The target is a pyrrolo-quinoline quinone repeat domain-containing protein from Chloroflexota, possibly just one domain of it: MSGSVYIGSEDFTLRAFDSATGTPLWSYLTGGQVLGGPTATSSAVYFGSNDNNVYALDASTGANLWTVDRQRKWDTFGPENKRDYCR

The starting binder is a nanobody: QVQLQESGGGLVQAGGSLRLSCAASEHIDSFLALGWFRQAPGKEREFVAAIINRNGRTYYADSVKGRFTISRDNAKRTQYLQMSSLKPEDTAVYYCAASRGSGAITSPEDYNYWGQGTQVTVSS

Folding the sequences together gives this model.
């Protein structure tokens, strides 16, 4: 039961490696560069992509748990959406 | 209406080589990933190879690593699978695939576009 290391890449992927051996475990392709550091738990890894999504993946398999558009419809800054104080 | 069309399949003796081609109806540089999968009778479709368009990074199933090579030619709108040192276990229908969306590189469910398949049969 070794831990995992997660590396984001300018090639649009998040890649997982076994922390003890460096063995590649899985890769997940997004629609944009993955430049920020991921946050991981024992069961999941969370990261952002320049495709405007936040991803949660299963830590051991890389399967998608959920995806949300962190900016989703910024063109919807109309009055009813100002409550969202997003940058 | 993206269309993918495989060619190059056929019968070959063990130890032989084949080159599969997959022509696309659109420029292939608009896809995020290009891939090949295969399906033997009675089995699920399995990952063979993929290439990430942005930087050309390639991925291979362990069973074909060192024997198969994926490549692309954007000017010809074509991706290729060069198969060498073929074994009877490589007998399958081979499908080319492409994705414009996010997903696990080895998961067929995450590819949006598929060809109709080409049969590769490796005799012993």
């Amino acid at each position: 039961m070794s831990g995992s290391v997660y590396i984001g890449s300018e090639d649009f992927t998040l890649r997982a490696f076994d922390s003890a051996t460096g063995t590649p475990l899985w890769s997940y392709l997004t629609g944009g560069q993955v430049l920020g550091g991921p946050t991981a738990t024992s069961s999941a890894v969370y990261f952002g992509s320049n495709d405007n999504n936040v991803y949660a993946l299963d830590a051991s398999t890389g399967a998608n748990l959920w995806t949300v558009d962190r900016q989703r419809k910024w063109d919807t800054f109309g009055p009813e959406n100002k409550r969202d104080y997003c940058r | 209406q993206v269309q993918l069309q495989e060619s190059g399949g056929g019968l070959v003796q063990a130890g032989g080589s084949l080159r599969l081609s997959c022509a696309a109806s659109e420029h292939i540089d608009s896809f995020l990933a290009l891939g090949w999968f295969r399906q033997a009778p009675g089995k699920e479709r399995e990952f063979v190879a993929a290439i990430i368009n942005r930087n050309g990074r390639t991925y291979y199933a362990d069973s074909v690593k060192g024997r198969f090579t994926i490549s692309r030619d954007n000017a010809k709108r074509t991706q290729y699978l060069q198969m060498s040192s073929l074994k009877p276990e490589d007998t399958a229908v081979y499908y080319c695939a492409a994705s414009r969306g996010s997903g696990a590189i080895t998961s067929p469910e995450d590819y949006n576009y598929w060809g109709q398949g080409t049969q590769v049969t490796v005799s012993s």

The site spans target strand residues F12, T13, R15, W26 to L29 and Y55, along with neighbouring loops that include D11, T30, G31 and G62. Numbering runs sequentially along each chain, without an antibody scheme. Every structure and every change in binding here is computed, not measured. Each mutant is built on the running best, initially the starting nanobody, and mutations always refer to the binder.

How do N55Q, S102H and I105D alter the interaction? N55 hydrogen-bonds to target D11, S102 rests against target T30 and Y55, and I105 against target L29.

Prediction: The interaction is diminished, with no reliable placement of the binder. Putting a charge beside greasy L29 is one plausible cost.

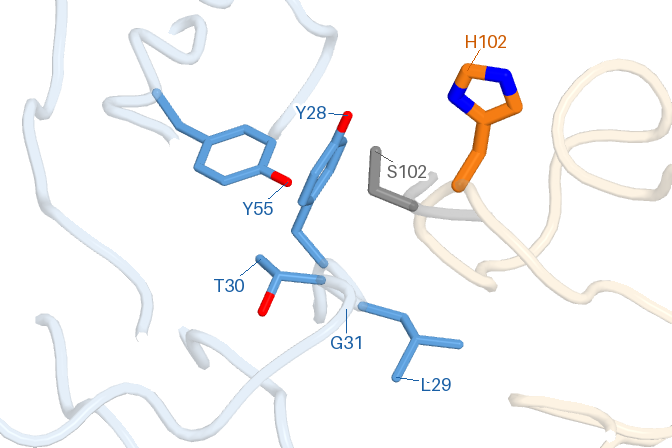
S102H near target T30 and Y55, overlaid on the earlier pose, with the old side chain gray, the new orange and the target blue. Here and below, any dashes link polar atoms that lie close in one sampled model; the description keeps to bonds found in a majority of the models.

How do L32F and I105L look for binding? L32 in CDR1 touches target F12, and I105 in CDR3 touches target L29.

Prediction: Poor; binding deteriorates and the docking is uncertain. Both replacements are hydrophobic, so shape may matter as well as greasiness.

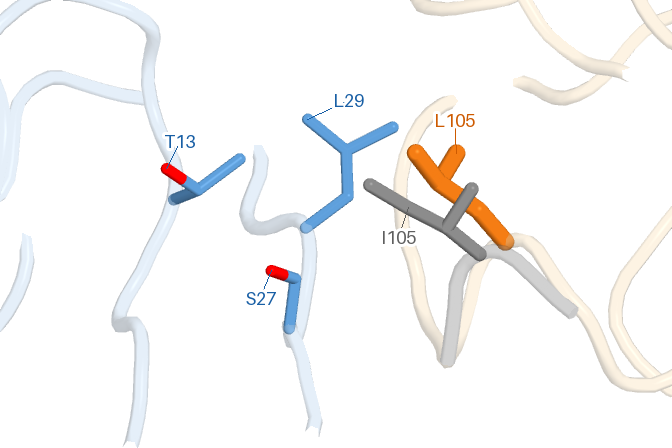
I105L overlaid near target T13, S27 and L29.

Do N55Q and G103Y give the target a stronger partner? N55 bonds to target D11, while G103 makes a backbone-to-backbone hydrogen bond with target L29.

Prediction: No, a weaker one, without a dependable pose. A ring may not fit where the backbones approach so closely, though N55Q could also contribute.

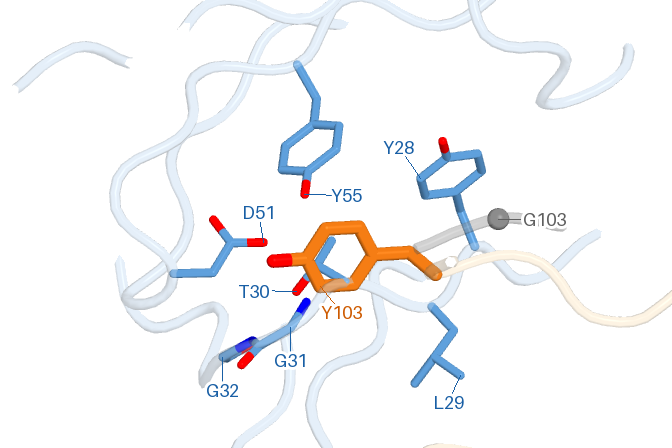
G103Y overlaid near target Y28, L29 and Y55.

What do R54K, Y59F and S102A do to the interaction? R54 touches target D11 and F12 and bonds to the target's E10 backbone, Y59 meets target S27, and S102 meets target T30 and Y55.

Prediction: They leave it essentially unaltered. K54 loses the E10 bond, F59 still meets S27, and A102 adds target Y28, while binder I52 and I105 gain contacts. Gains and losses may cancel.

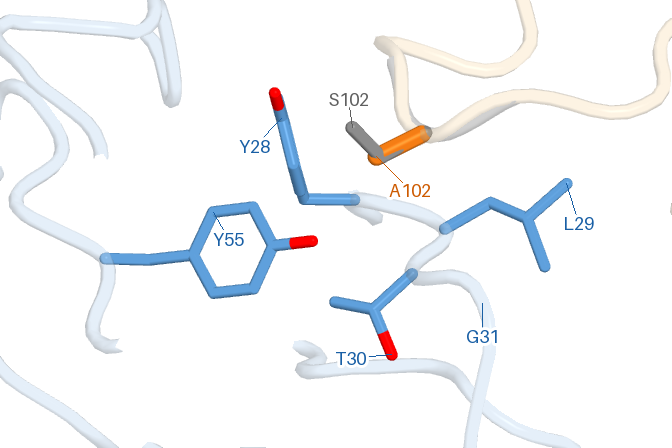
S102A beside target Y28, T30 and Y55.

What is the outlook for A33G with I52M? A33 grazes target L29, and I52 in CDR2 sits against it.

Prediction: Poor; binding declines and no convincing complex emerges. Losing a methyl group and a branched side chain may loosen the fit around L29.

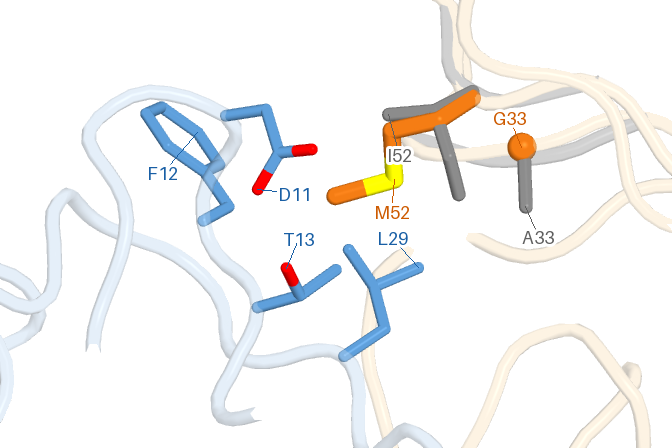
I52M and A33G overlaid near target F12, T13 and L29.

Do S102P and A104I make a stronger partner? In CDR3, S102 contacts target T30 and Y55, while A104 only brushes target S27 and Y28.

Prediction: No, a roughly equivalent one. P102 adds target Y28, and I104 reaches target Y28 and G62. Binder R54, however, loses its contacts with target E10 and D11, perhaps offsetting the gain.

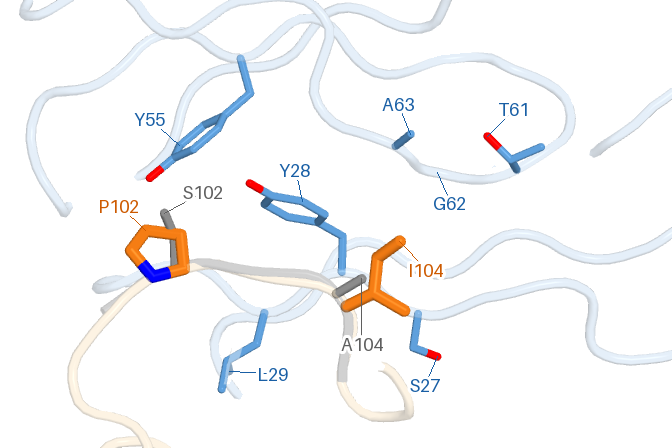
S102P and A104I near target Y28, Y55 and G62.

How does the interaction change when S99M joins S102P and A104I? S99 has no lasting target contact, S102 meets target T30 and Y55, and A104 skims target S27 and Y28.

Prediction: It is enhanced, and this becomes the running best. The previous mutant's contact changes recur, but M99 now reaches target L29, and binder L32 shifts from target F12 to G31. Only S99M separates these two mutants, so it earns the credit in this setting, probably by burying more of L29.

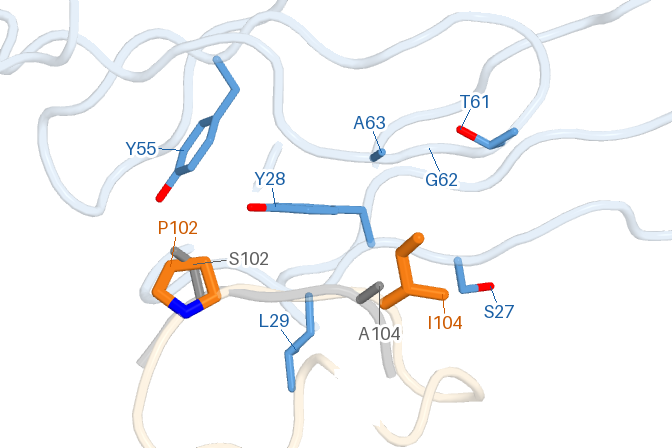
S102P and A104I near target Y28, Y55 and G62.

How do R54K and G103F look? R54 now leans on target F12, and G103 retains its backbone bond to target L29.

Prediction: Very poor; binding falls sharply and the pose is unresolved. R54K appeared in an earlier neutral mutant, so suspicion falls on the ring at 103.

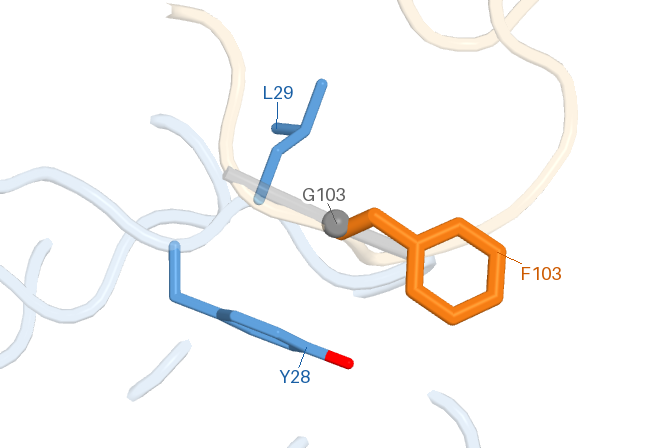
G103F overlaid near target Y28 and L29.

Do Y59D and G103M yield a stronger partner? Y59 lightly touches target D11, T13, R15 and S27, and G103 bonds to the target's L29 backbone.

Prediction: No, a far weaker one, with no trustworthy placement. Methionine may crowd the paired backbones, and aspartate may repel D11.

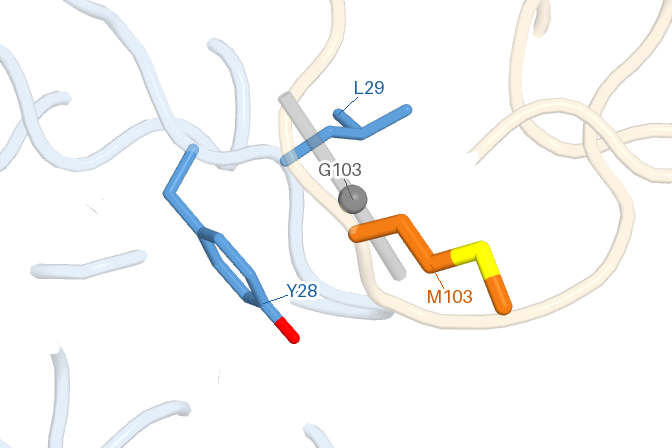
G103M beside target Y28 and L29.

How do R57G and T106G affect the interaction? R57 forms a salt bridge with target D11 but lies near the positive target R15. T106 makes no consistent contact.

Prediction: It is enhanced, and both mutations are carried forward. Neither glycine holds a target contact. Relief of repulsion from R15 or a freer CDR3 might help, but this mutant cannot separate them.

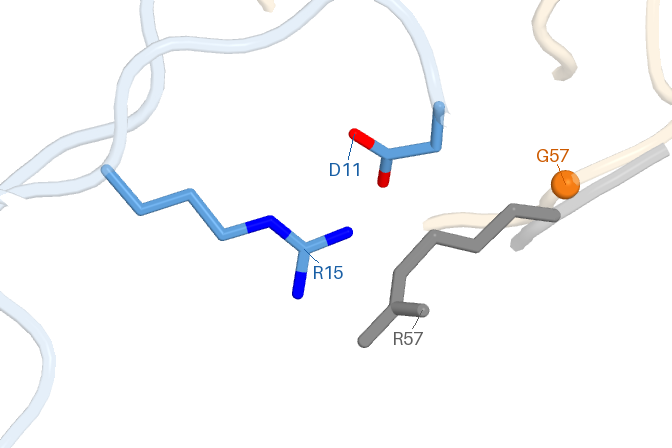
R57G near target D11 and R15.

What are the prospects for N55R, G103Y and I105N? N55 bonds to the target's D11 backbone and G103 to its L29 backbone. I105 touches target L29 and pairs backbones with target S27.

Prediction: Very poor; binding drops steeply, with no settled pose. Bulk at 103 and polarity at 105 could both disturb CDR3's fit along the strand.

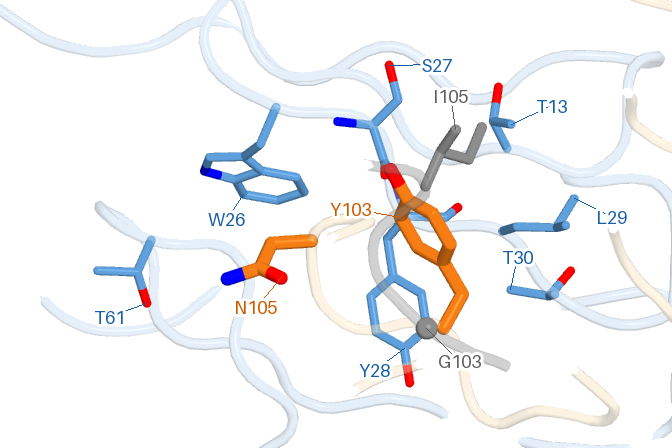
G103Y and I105N overlaid near target S27, Y28 and L29.

Would L32G, R54F and P102Q offer a stronger partner? L32 contacts target L29 and G31, R54 target F12, and P102 target Y28, T30 and Y55.

Prediction: No, a much weaker one that cannot be placed reliably. Losing leucine's bulk and proline's rigidity may both hurt, and R54F's share is unknown.

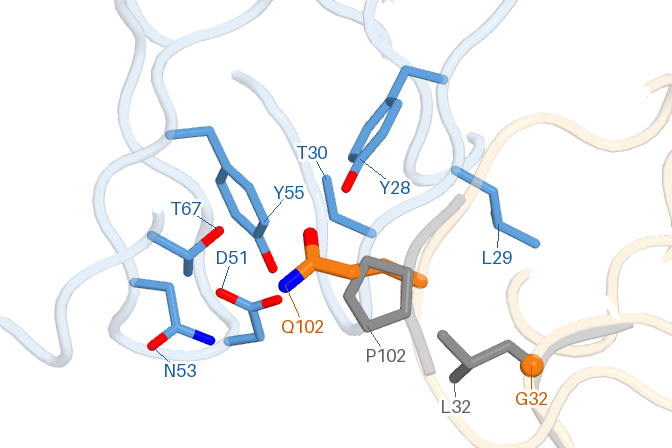
P102Q and L32G overlaid near target Y28, L29 and Y55.

How do N55A and G57R alter the interaction? N55 touches target D11 and bonds to its backbone, while G57 has no regular contact.

Prediction: It is enhanced, giving a new running best. A55 touches D11 without the hydrogen bond, and R57 restores the D11 salt bridge, still near target R15. Since both removing and restoring arginine accompany gains, its own value stays unclear, and T106G may explain the earlier improvement.

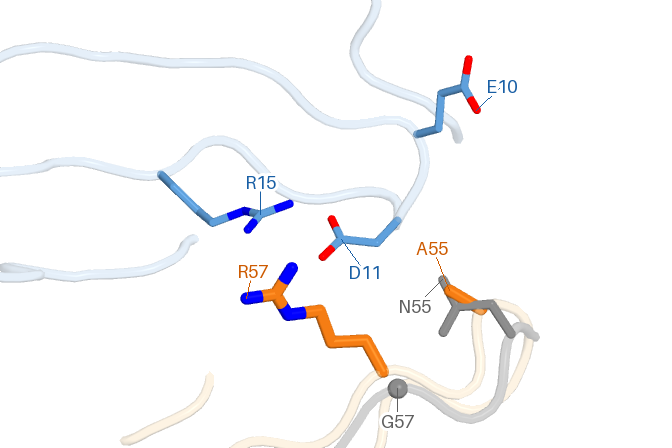
N55A and G57R near target E10, D11 and R15.

How do L32F, I52M and G103L look? L32 meets target L29 and G31, I52 meets target D11 and L29, and G103 bonds to that leucine's backbone.

Prediction: Very poor; binding deteriorates greatly and the arrangement is uncertain. Each mutation borders L29, so overcrowding there seems plausible.

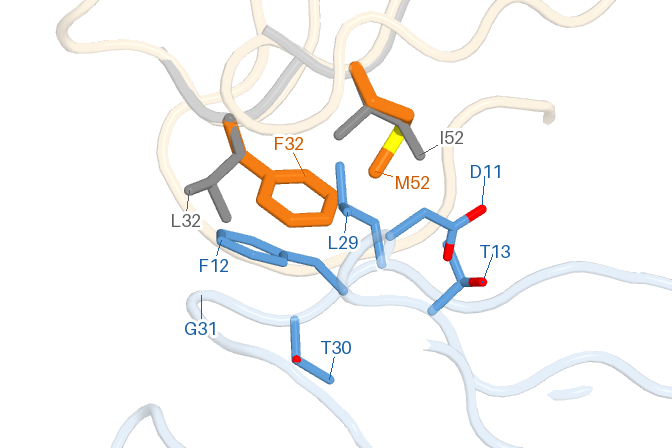
I52M and L32F overlaid near target D11, L29 and G31.

Do R54M, Y59K and I105T give a stronger partner? R54 rests on target F12 and Y59 on target S27, while I105 touches target L29 and bonds to the S27 backbone.

Prediction: No, a far weaker one. M54 keeps F12 and T105 keeps L29, but the S27 backbone bond disappears, K59 hardly reaches S27, and binder I52 loses target D11. A looser grip on the strand may be responsible.

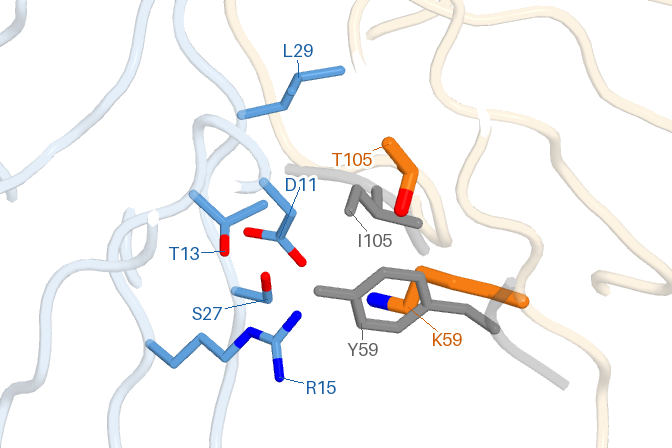
I105T and Y59K near target R15, S27 and L29.

What do S30R, N53V and I104V do to the interaction? Binder S30 and N53 make no persistent contact, and I104 lies against target Y28 and G62.

Prediction: They enhance it, and all join the running best. V104 keeps the same neighbours, while R30 and V53 still hold no target contact. The contacts do not explain this gain.

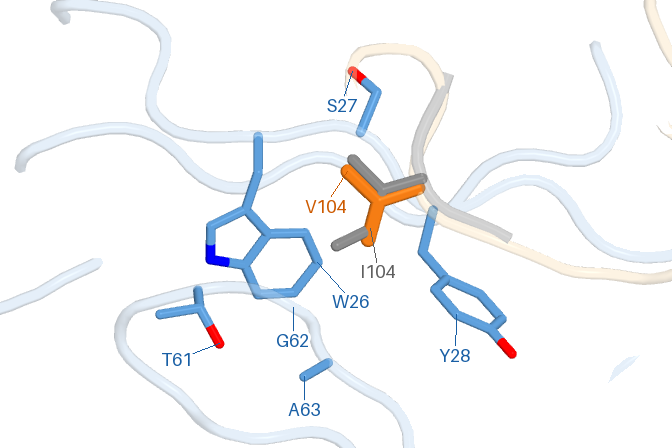
I104V beside target Y28 and G62.

How do Y59H and P102F look for binding? Y59 touches target S27, and P102 nestles against target Y28, T30 and Y55.

Prediction: Very poor; binding weakens greatly, without a credible pose. Position 102 accepts serine, alanine and proline, so phenylalanine may be too large, though Y59H may share the blame.

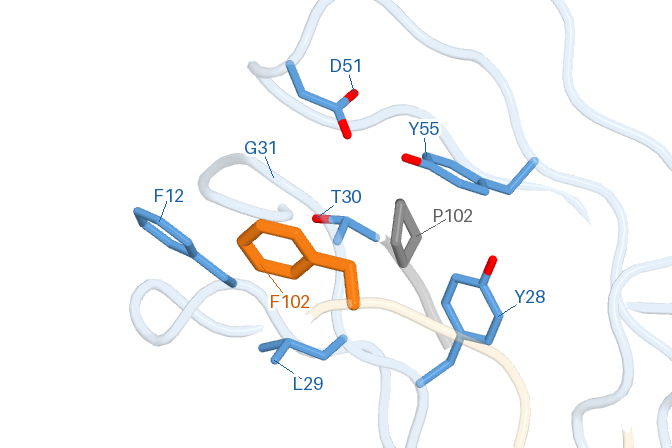
P102F overlaid near target Y28, T30 and Y55.

Do Y59R, M99L and G103A give a stronger partner? Y59 contacts target S27, M99 contacts target L29, and G103 bonds to the L29 backbone.

Prediction: No, a weaker one. R59 bonds to S27 and forms a salt bridge with target D11, but approaches target R15. A103 keeps the backbone bond, while L99 only grazes L29. Repulsion and poorer coverage of L29 may outweigh the new bonds.

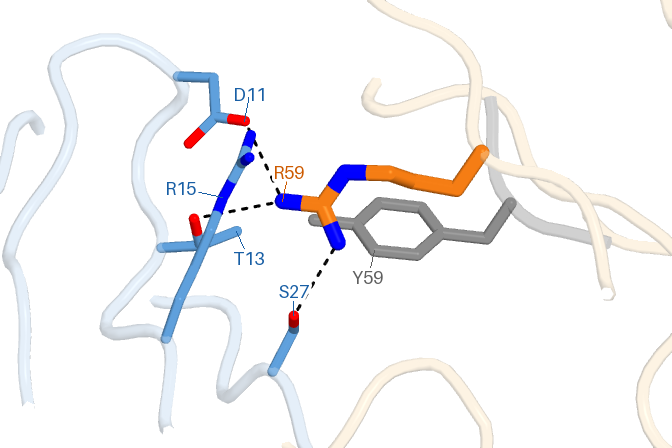
Y59R near target D11, R15 and S27.

The overall best carries S30R, N53V, N55A, S99M, S102P, A104V and T106G. It is predicted to bind far better than the start, with a confidently modelled interface: QVQLQESGGGLVQAGGSLRLSCAASEHIDRFLALGWFRQAPGKEREFVAAIIVRAGRTYYADSVKGRFTISRDNAKRTQYLQMSSLKPEDTAVYYCAAMRGPGVIGSPEDYNYWGQGTQVTVSS

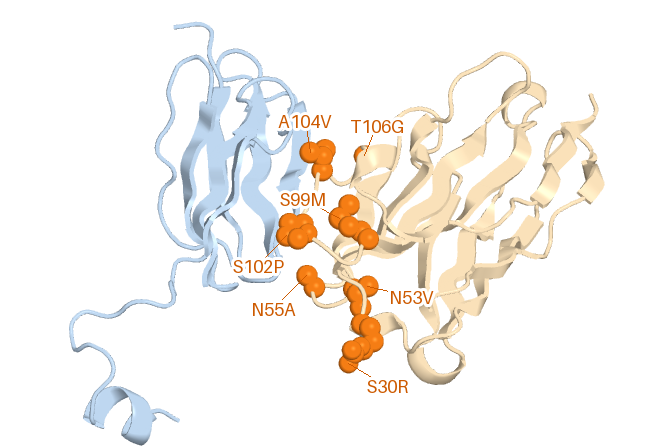
The final complex, with the target pale blue, the binder pale orange and side chains that differ from the start as orange spheres.

What does this target want? The predictions favor hydrophobic cover around target L29 from binder L32, I52, M99 and I105, with M99 the best-supported single gain. They favor CDR3 pairing with the target strand, through backbone bonds from G103 to L29 and from I105 to S27. Beside these, compact P102 and V104 fit against target Y28. In CDR2, the best design has R54 against target F12, small A55 and positive R57 at target D11, and aromatic Y59 at target S27, although R57's salt bridge appears dispensable.

The predictions discourage any side chain at 103, especially a large one, as well as bulk at 102, polarity at 105, charge at 59 and replacement of L32 or I52. These changes always came with others, so each warning is an inference from the pattern.